Student: The target is a LysR family transcriptional regulator from the Klebsiella/Raoultella group, possibly just one domain: MDIKQLKYLIALDQTRHFGQAAAACHITQPTLSMRIRNLEEELNLTLIQRGQRFEGFTPEGERILAWARAVLAAHDGPGGRGGHLSRADGRPAAGRYGAAGEPQSDAVD

The starting nanobody, numbered sequentially along its chain, is: QVQLVESGGGLVQVGGSLRLSCVVSGSVDNMFLMGWYRQAPGKRREMVADIFDDGATRYAGSVKGRFTISRDNAKKTSYLQMNNVKPEDTGVYYCRLLAPKLYWGQGTQVTVSS

Predicted complex (target, then binder):
Amino acid sequence: MDIKQLKYLIALDQTRHFGQAAAACHITQPTLSMRIRNLEEELNLTLIQRGQRFEGFTPEGERILAWARAVLAAHDGPGGRGGHLSRADGRPAAGRYGAAGEPQSDAVD
Amino acid sequence: QVQLVESGGGLVQVGGSLRLSCVVSGSVDNMFLMGWYRQAPGKRREMVADIFDDGATRYAGSVKGRFTISRDNAKKTSYLQMNNVKPEDTGVYYCRLLAPKLYWGQGTQVTVSS
């Protein structure tokens, strides 16, 4: 298990959308899904609720998210105390990915 | 160096009880998830029980109601109480720790005899 897998989970929590999370992490959506599935298999936990789209985290997923944020805060911050204390809510998605549904106005195939 | 040391394995008769212990030695931070896995001869290693740092637990369906996992954070120890054991409970039992790395013990043999 590595730090990148924790960052993928946090991006998914922030965006609530597999495609948007993958874009935020600069990887493809199939790669994101595979990385999360590999983490679930490694830990033997079900972290996300399975569906055709992202439907939320399981209770175990919520525990992992809270723990992941604490780990990343200690890793990224100089002291770790009072460091990056981010909330999963309240941060708007990036403008391009914040709208409901993909805009189709750009001559999309 | 972090080490997980299992103890309490051995021979137990069908319907009997056994308690496994796993002590974490070495410098470890954030012992988030402790658990027990087992591997029977010719089978894959399977989850038996997990316990999170907040006390929440998970059990495999085959052991629910018979086995109880617990932990003592001050002693850096997890316990697996095995009651009403069955022949299918025979195997090598491994303790597991997520903190933040994933650690495994070397295993302790449990043999259920009729």
């Amino acid at each position: 298990m590595d730090i990148k897998q924790l960052k993928y989970l946090i991006a998914l929590d922030q965006t609530r959308h597999f495609g948007q999370a993958a874009a935020a992490c600069h990887i493809t959506q199939p790669t994101l899904s595979m990385r999360i599935r590999n983490l679930e298999e490694e830990l033997n936990l079900t972290l996300i609720q399975r569906g055709q789209r992202f439907e939320g985290f399981t209770p175990e997923g919520e525990r992992i998210l809270a723990w992941a944020r604490a780990v990343l805060a200690a890793h990224d911050g100089p002291g770790g105390r009072g460091g990056h204390l981010s909330r999963a809510d309240g941060r708007p998605a990036a403008g391009r990915y914040g709208a409901a549904g993909e805009p189709q106005s750009d001559a999309v195939d | 160096q972090v080490q997980l040391v299992e103890s309490g394995g051995g021979l137990v008769q069908v319907g009997g009880s056994l308690r496994l212990s796993c002590v974490v030695s070495g410098s470890v931070d954030n012992m988030f998830l402790m658990g027990w896995y087992r591997q029977a001869p010719g089978k894959r290693r399977e989850m038996v029980a997990d316990i999170f740092d907040d006390g929440a637990t998970r059990y495999a369906g085959s052991v629910k109601g018979r086995f109880t996992i617990s932990r003592d954070n001050a002693k850096k120890t997890s316990y697996l109480q095995m009651n009403n054991v069955k022949p299918e409970d025979t195997g090598v039992y491994y303790c597991r720790l997520l903190a933040p790395k994933l650690y495994w013990g070397q295993g302790t043999q449990v043999t259920v005899s009729s």

Tutor: All structures and changes in binding here are computational predictions rather than measurements.

Student: What does A56->P do in the binder's CDR2, where alanine only grazes target R63?

Tutor: The mutant is predicted to bind worse, so the starting design remains the template. Proline rests against R63, but the pose shifts and binder F52 loses target E60. A stiffer loop may fit less well.

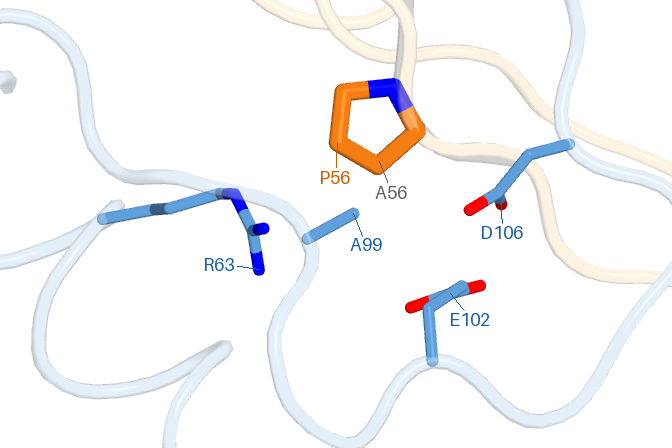
A56->P with target R63, old side chain in gray, new in orange and target residues in blue. Only one of the repeated predictions is pictured each time, with dashes for its possible hydrogen bonds; the description keeps to bonds found in a majority of the models.

Student: In CDR1, F32 lies against the target's helical residues R63, I64 and W67. What about F32->W?

Tutor: The predicted effect is negative. The binder shifts, and tryptophan retains only W67, perhaps because its double ring is too bulky to reach I64.

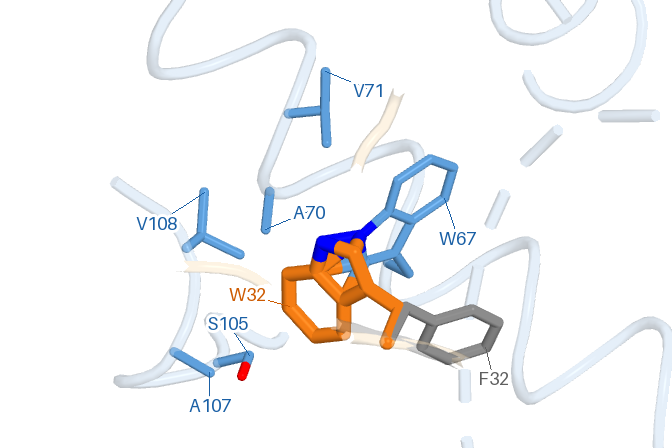
F32->W with target W67, A70 and V71.

Student: And F32->L, replacing that same ring with an aliphatic chain?

Tutor: This is predicted to bind better and becomes the template. Leucine keeps I64 and W67, though not R63. Binder N30 gains a backbone hydrogen bond to target W67, and binder L102 meets target E42. A smaller hydrophobe probably lets the loop settle.

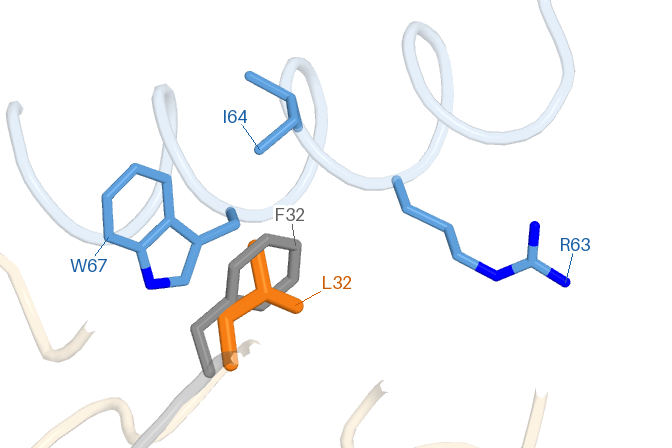
F32->L with target R63, I64 and W67.

Student: R96 in CDR3 hydrogen-bonds to the backbone of target E42 and L43. How does R96->L fare?

Tutor: It is predicted to bind far worse, and no reliable binding arrangement emerges. Leucine's side chain cannot donate hydrogen bonds, so an anchor is likely lost.

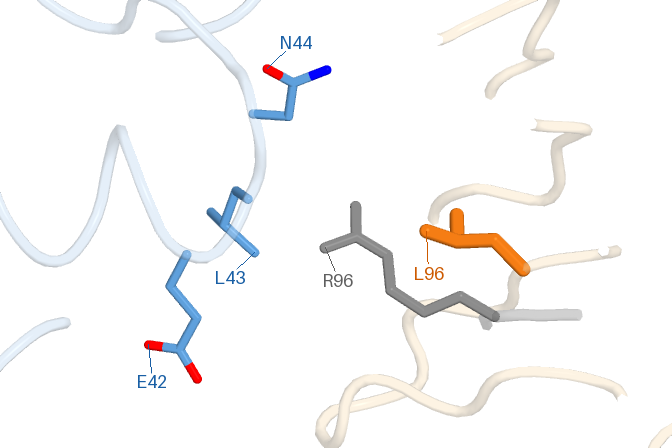
R96->L with target E42, L43 and N44.

Student: Nearby, binder L98 touches target M1, L43 and W67. What happens with L98->I?

Tutor: The predicted effect is negative. Isoleucine holds only L43, although binder N30 gains contact with target W67. Its shape may suit this hydrophobic patch less well.

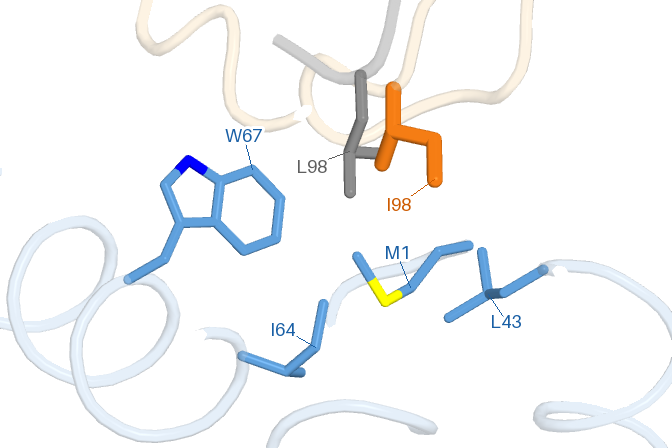
L98->I with target M1, L43, I64 and W67.

Student: What if R96->D puts an acid in place of the arginine that bonds to the target backbone?

Tutor: Predicted binding is far worse, with no trustworthy pose. Like leucine, aspartate lacks arginine's reach and donors, and its charge may also repel target E42.

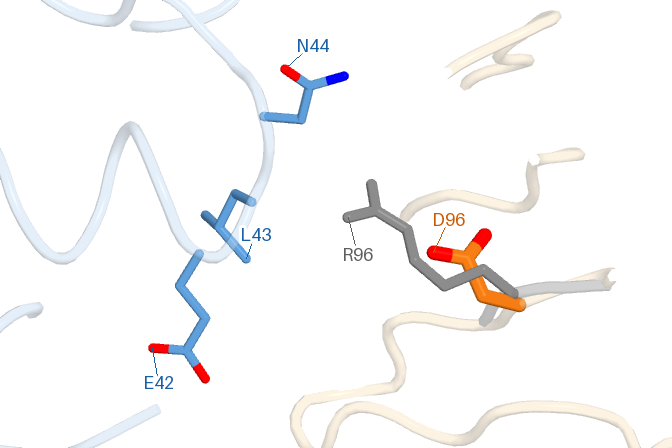
R96->D overlaid on the template's pose, with target E42, L43 and N44.

Student: F52 in CDR2 covers target L45, E60 and R63. What does F52->P do?

Tutor: The predicted effect is strongly negative. The binder adopts a different pose, with proline touching only R63. Losing the broad ring and constraining the backbone could both contribute.

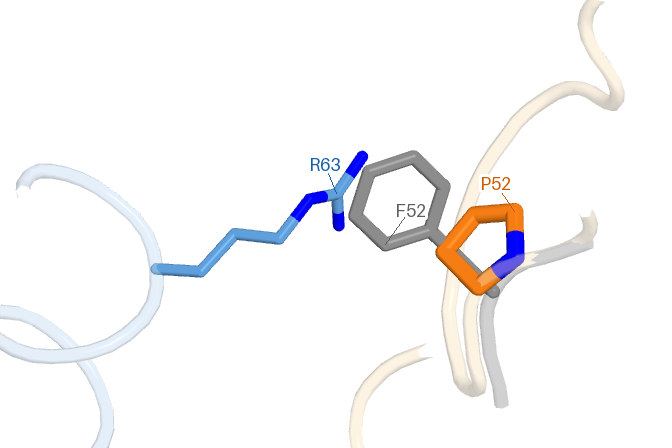
F52->P with target R63.

Student: Also in CDR2, R58 hydrogen-bonds to the backbone of target N44 and leans on L45 and E60. How about R58->N?

Tutor: That mutant is predicted to bind worse. Asparagine merely brushes E60, and the binder's framework Y37 loses its own hydrogen bond to N44. Asparagine seems too short to reach this target loop.

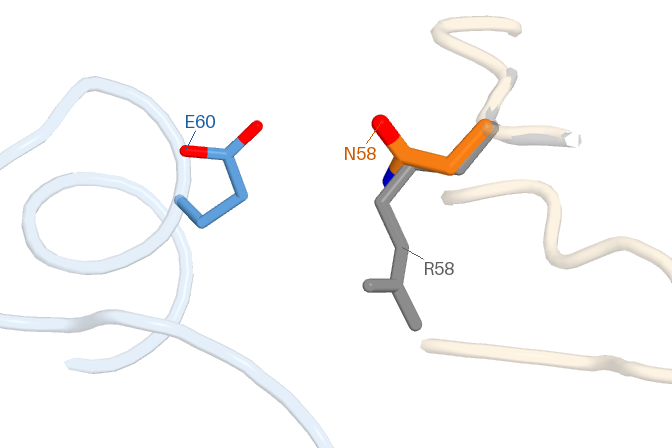
R58->N with target E60.

Student: What about L98->V, shortening the side chain that meets target M1, L43 and W67?

Tutor: It is predicted to bind better, so the template now carries F32->L/L98->V. Valine keeps only L43, as isoleucine did, and binder P100 loses target W67. The contacts don't explain the gain.

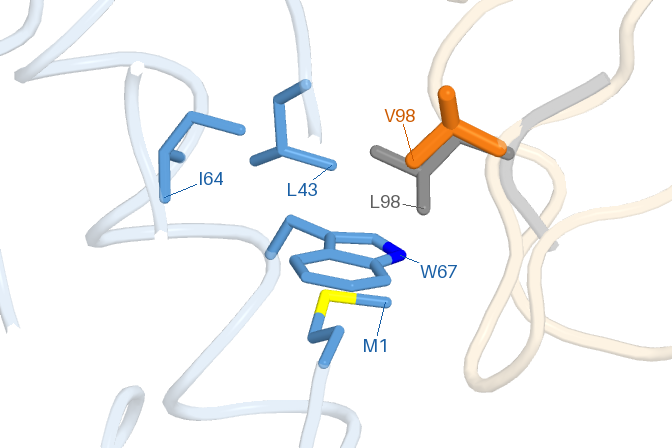
L98->V with target M1, L43, I64 and W67.

Student: D54 in CDR2 sits against target R63 and forms a salt bridge with it. What follows from D54->W?

Tutor: Predicted binding is about the same, and the template stays. In a shifted pose, tryptophan gives up the salt bridge but touches R63 and I64. Binder R58 gains a hydrogen bond to the target's L43 backbone, while Y37 loses its bond to target N44. Such gains and losses may cancel.

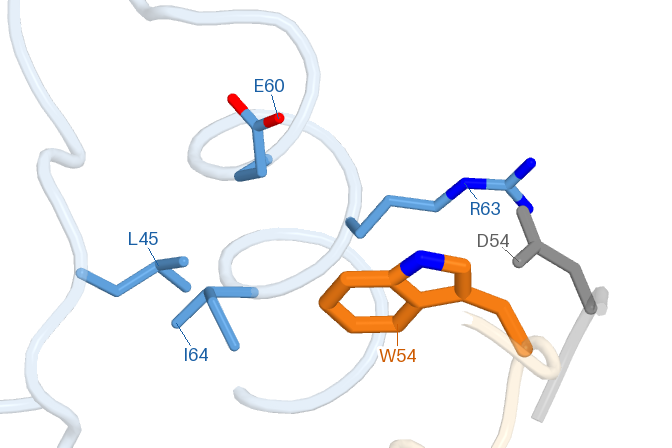
D54->W with target L45, E60, R63 and I64.

Student: A99 in CDR3 has only faint contact with target M1 and W67. What does A99->M change?

Tutor: The mutant is predicted to bind far worse. Methionine just skims W67 and the pose moves, with binder L33 losing target L45 and binder P100 trading target V71 for W67. There may be little room here.

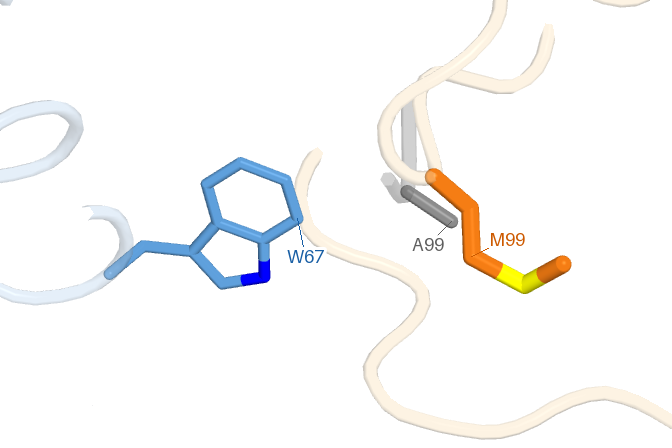
A99->M with target W67.

Student: Binder L32 rests on target I64 and W67. How does L32->Y compare?

Tutor: The predicted effect is negative. Like tryptophan, tyrosine keeps only W67 in a shifted pose, and binder N30 loses both its hydrogen bond to W67 and its contact with V71. Large rings seem to crowd this site.

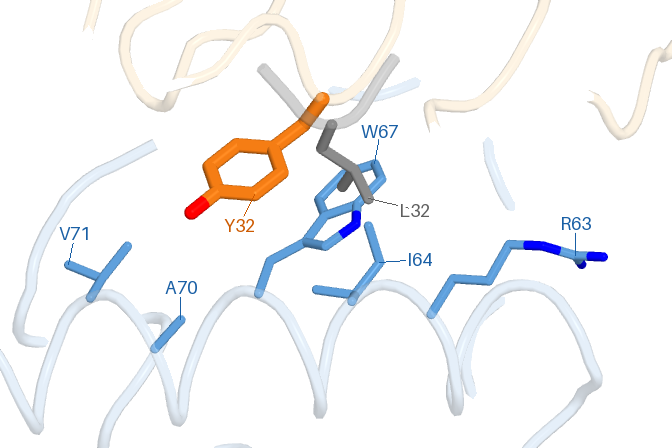
L32->Y with target R63, I64 and W67.

Student: And R58->Y, where arginine bonds to the target's N44 backbone and touches L45?

Tutor: This is predicted to bind far worse. Tyrosine instead meets target E60 and hydrogen-bonds to R63. The pose shifts, and binder L33 and F52 both lose target L45. The new bond apparently cannot replace the hold on that loop.

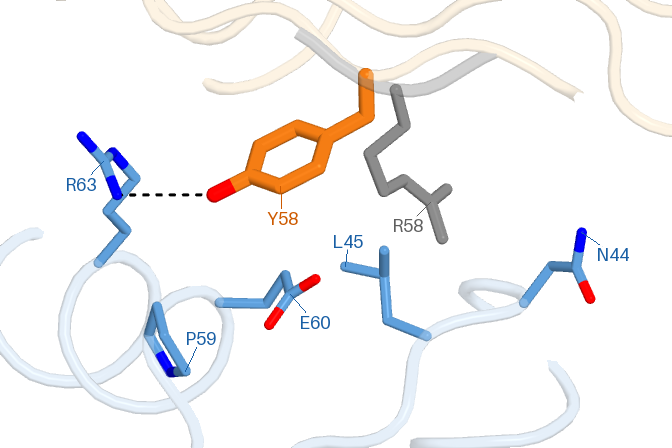
R58->Y with target N44, L45, E60 and R63.

Student: What about L32->I, swapping the leucine on target I64 and W67 for its isomer?

Tutor: The predicted effect is positive, and this becomes the template. Isoleucine keeps both partners, while the pose adjusts and binder R96 now also nestles against target L43. The different branching may seat the binder more snugly.

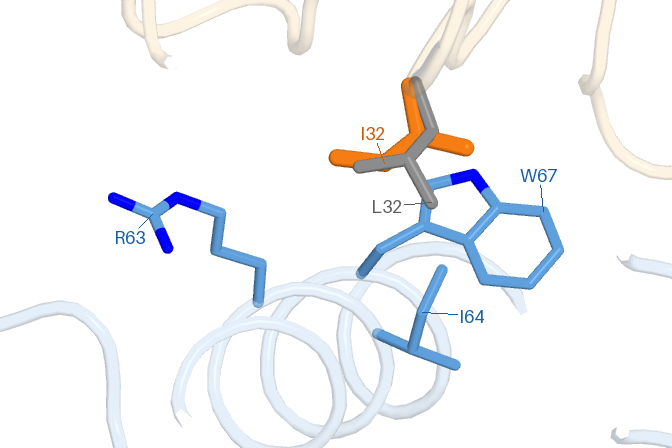
L32->I with target R63, I64 and W67.

Student: D53 in CDR2 has no lasting contact with the target. Does D53->S matter?

Tutor: The predicted effect is neutral, so the template is unchanged. The pose shifts, but serine makes no consistent contact either, which suggests this side chain contributes little.

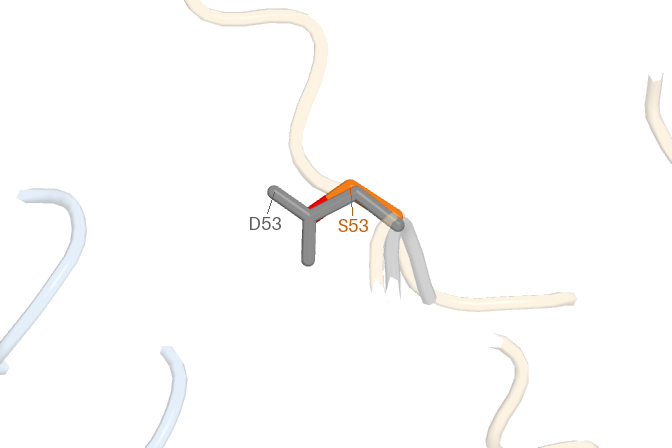
D53->S, with no target residue close enough to draw.

Student: R58->K keeps the positive charge of the arginine holding target N44 and L45. What is the result?

Tutor: It is predicted to bind worse. Lysine scarcely reaches either residue, and binder L33 loses target L45, despite some new hydrophobic contacts elsewhere. With asparagine and tyrosine also losing the N44 backbone bond, arginine's long reach and flat array of donors probably matter beyond charge alone.

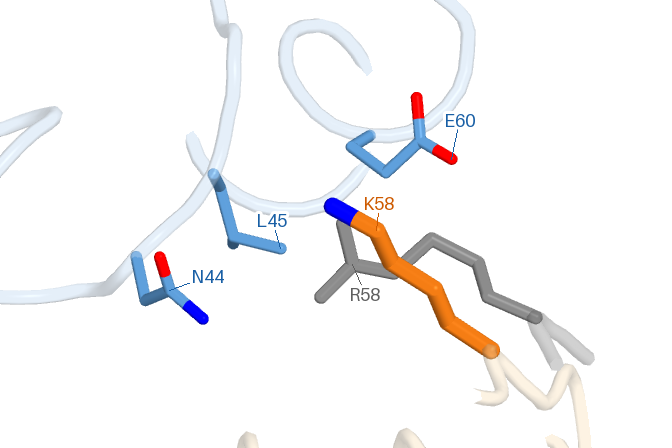
R58->K with target N44, L45 and E60.

Student: What does A99->Y do, given alanine's light touch on target M1 and W67?

Tutor: The predicted effect is strongly negative. The binder shifts and tyrosine only grazes target R91. Binder I32 loses target I64, and R96 loses its bond to the E42 backbone. As with methionine, added bulk appears to displace the neighboring contacts.

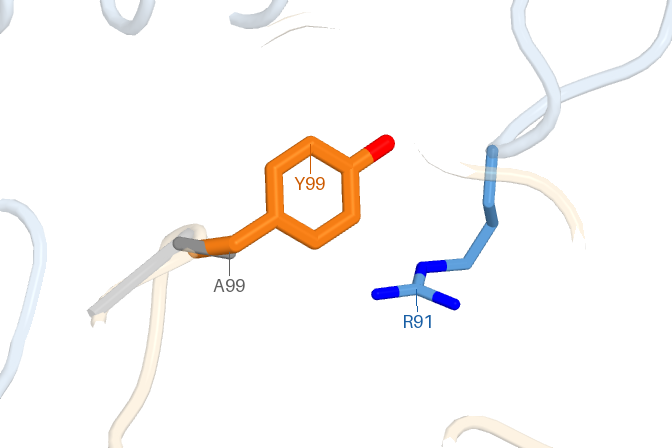
A99->Y with target R91.

Student: Which design comes out best overall?

Tutor: The one carrying F32->I/L98->V relative to the start. It is predicted to bind far better than the starting design, with a confidently modelled interface. Its sequence is: QVQLVESGGGLVQVGGSLRLSCVVSGSVDNMILMGWYRQAPGKRREMVADIFDDGATRYAGSVKGRFTISRDNAKKTSYLQMNNVKPEDTGVYYCRLVAPKLYWGQGTQVTVSS

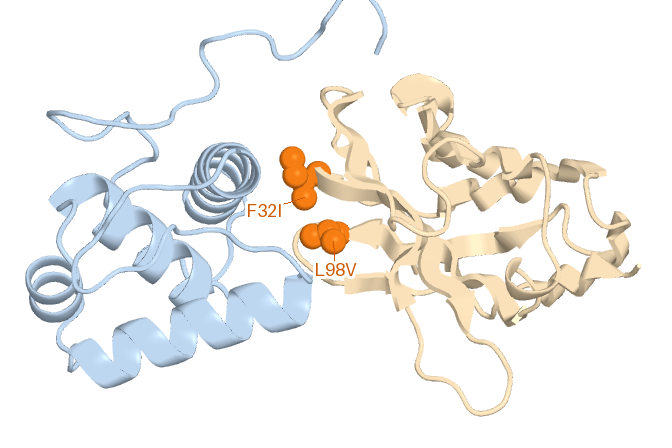
The final complex, with the target pale blue, the binder pale orange and the substituted side chains I32 and V98 as orange spheres.

Student: So what does this target want from a binder?

Tutor: The predictions favor arginines at binder positions 96 and 58, donating hydrogen bonds to the target backbone from E42 to N44, with Y37 also bonding to N44. Beside them, they favor compact hydrophobes: isoleucine at 32 against target I64 and W67, and valine at 98 against target L43, although valine's advantage is unexplained.

They also favor keeping binder F52 across target L45, E60 and R63, and a small alanine at 99. Binder D54 pairs with target R63, but tryptophan does about as well there, and position 53 tolerates serine. The predictions argue against replacing either arginine, even with lysine at 58, and against large rings at 32, isoleucine at 98, bulk at 99 and proline at 52 or 56.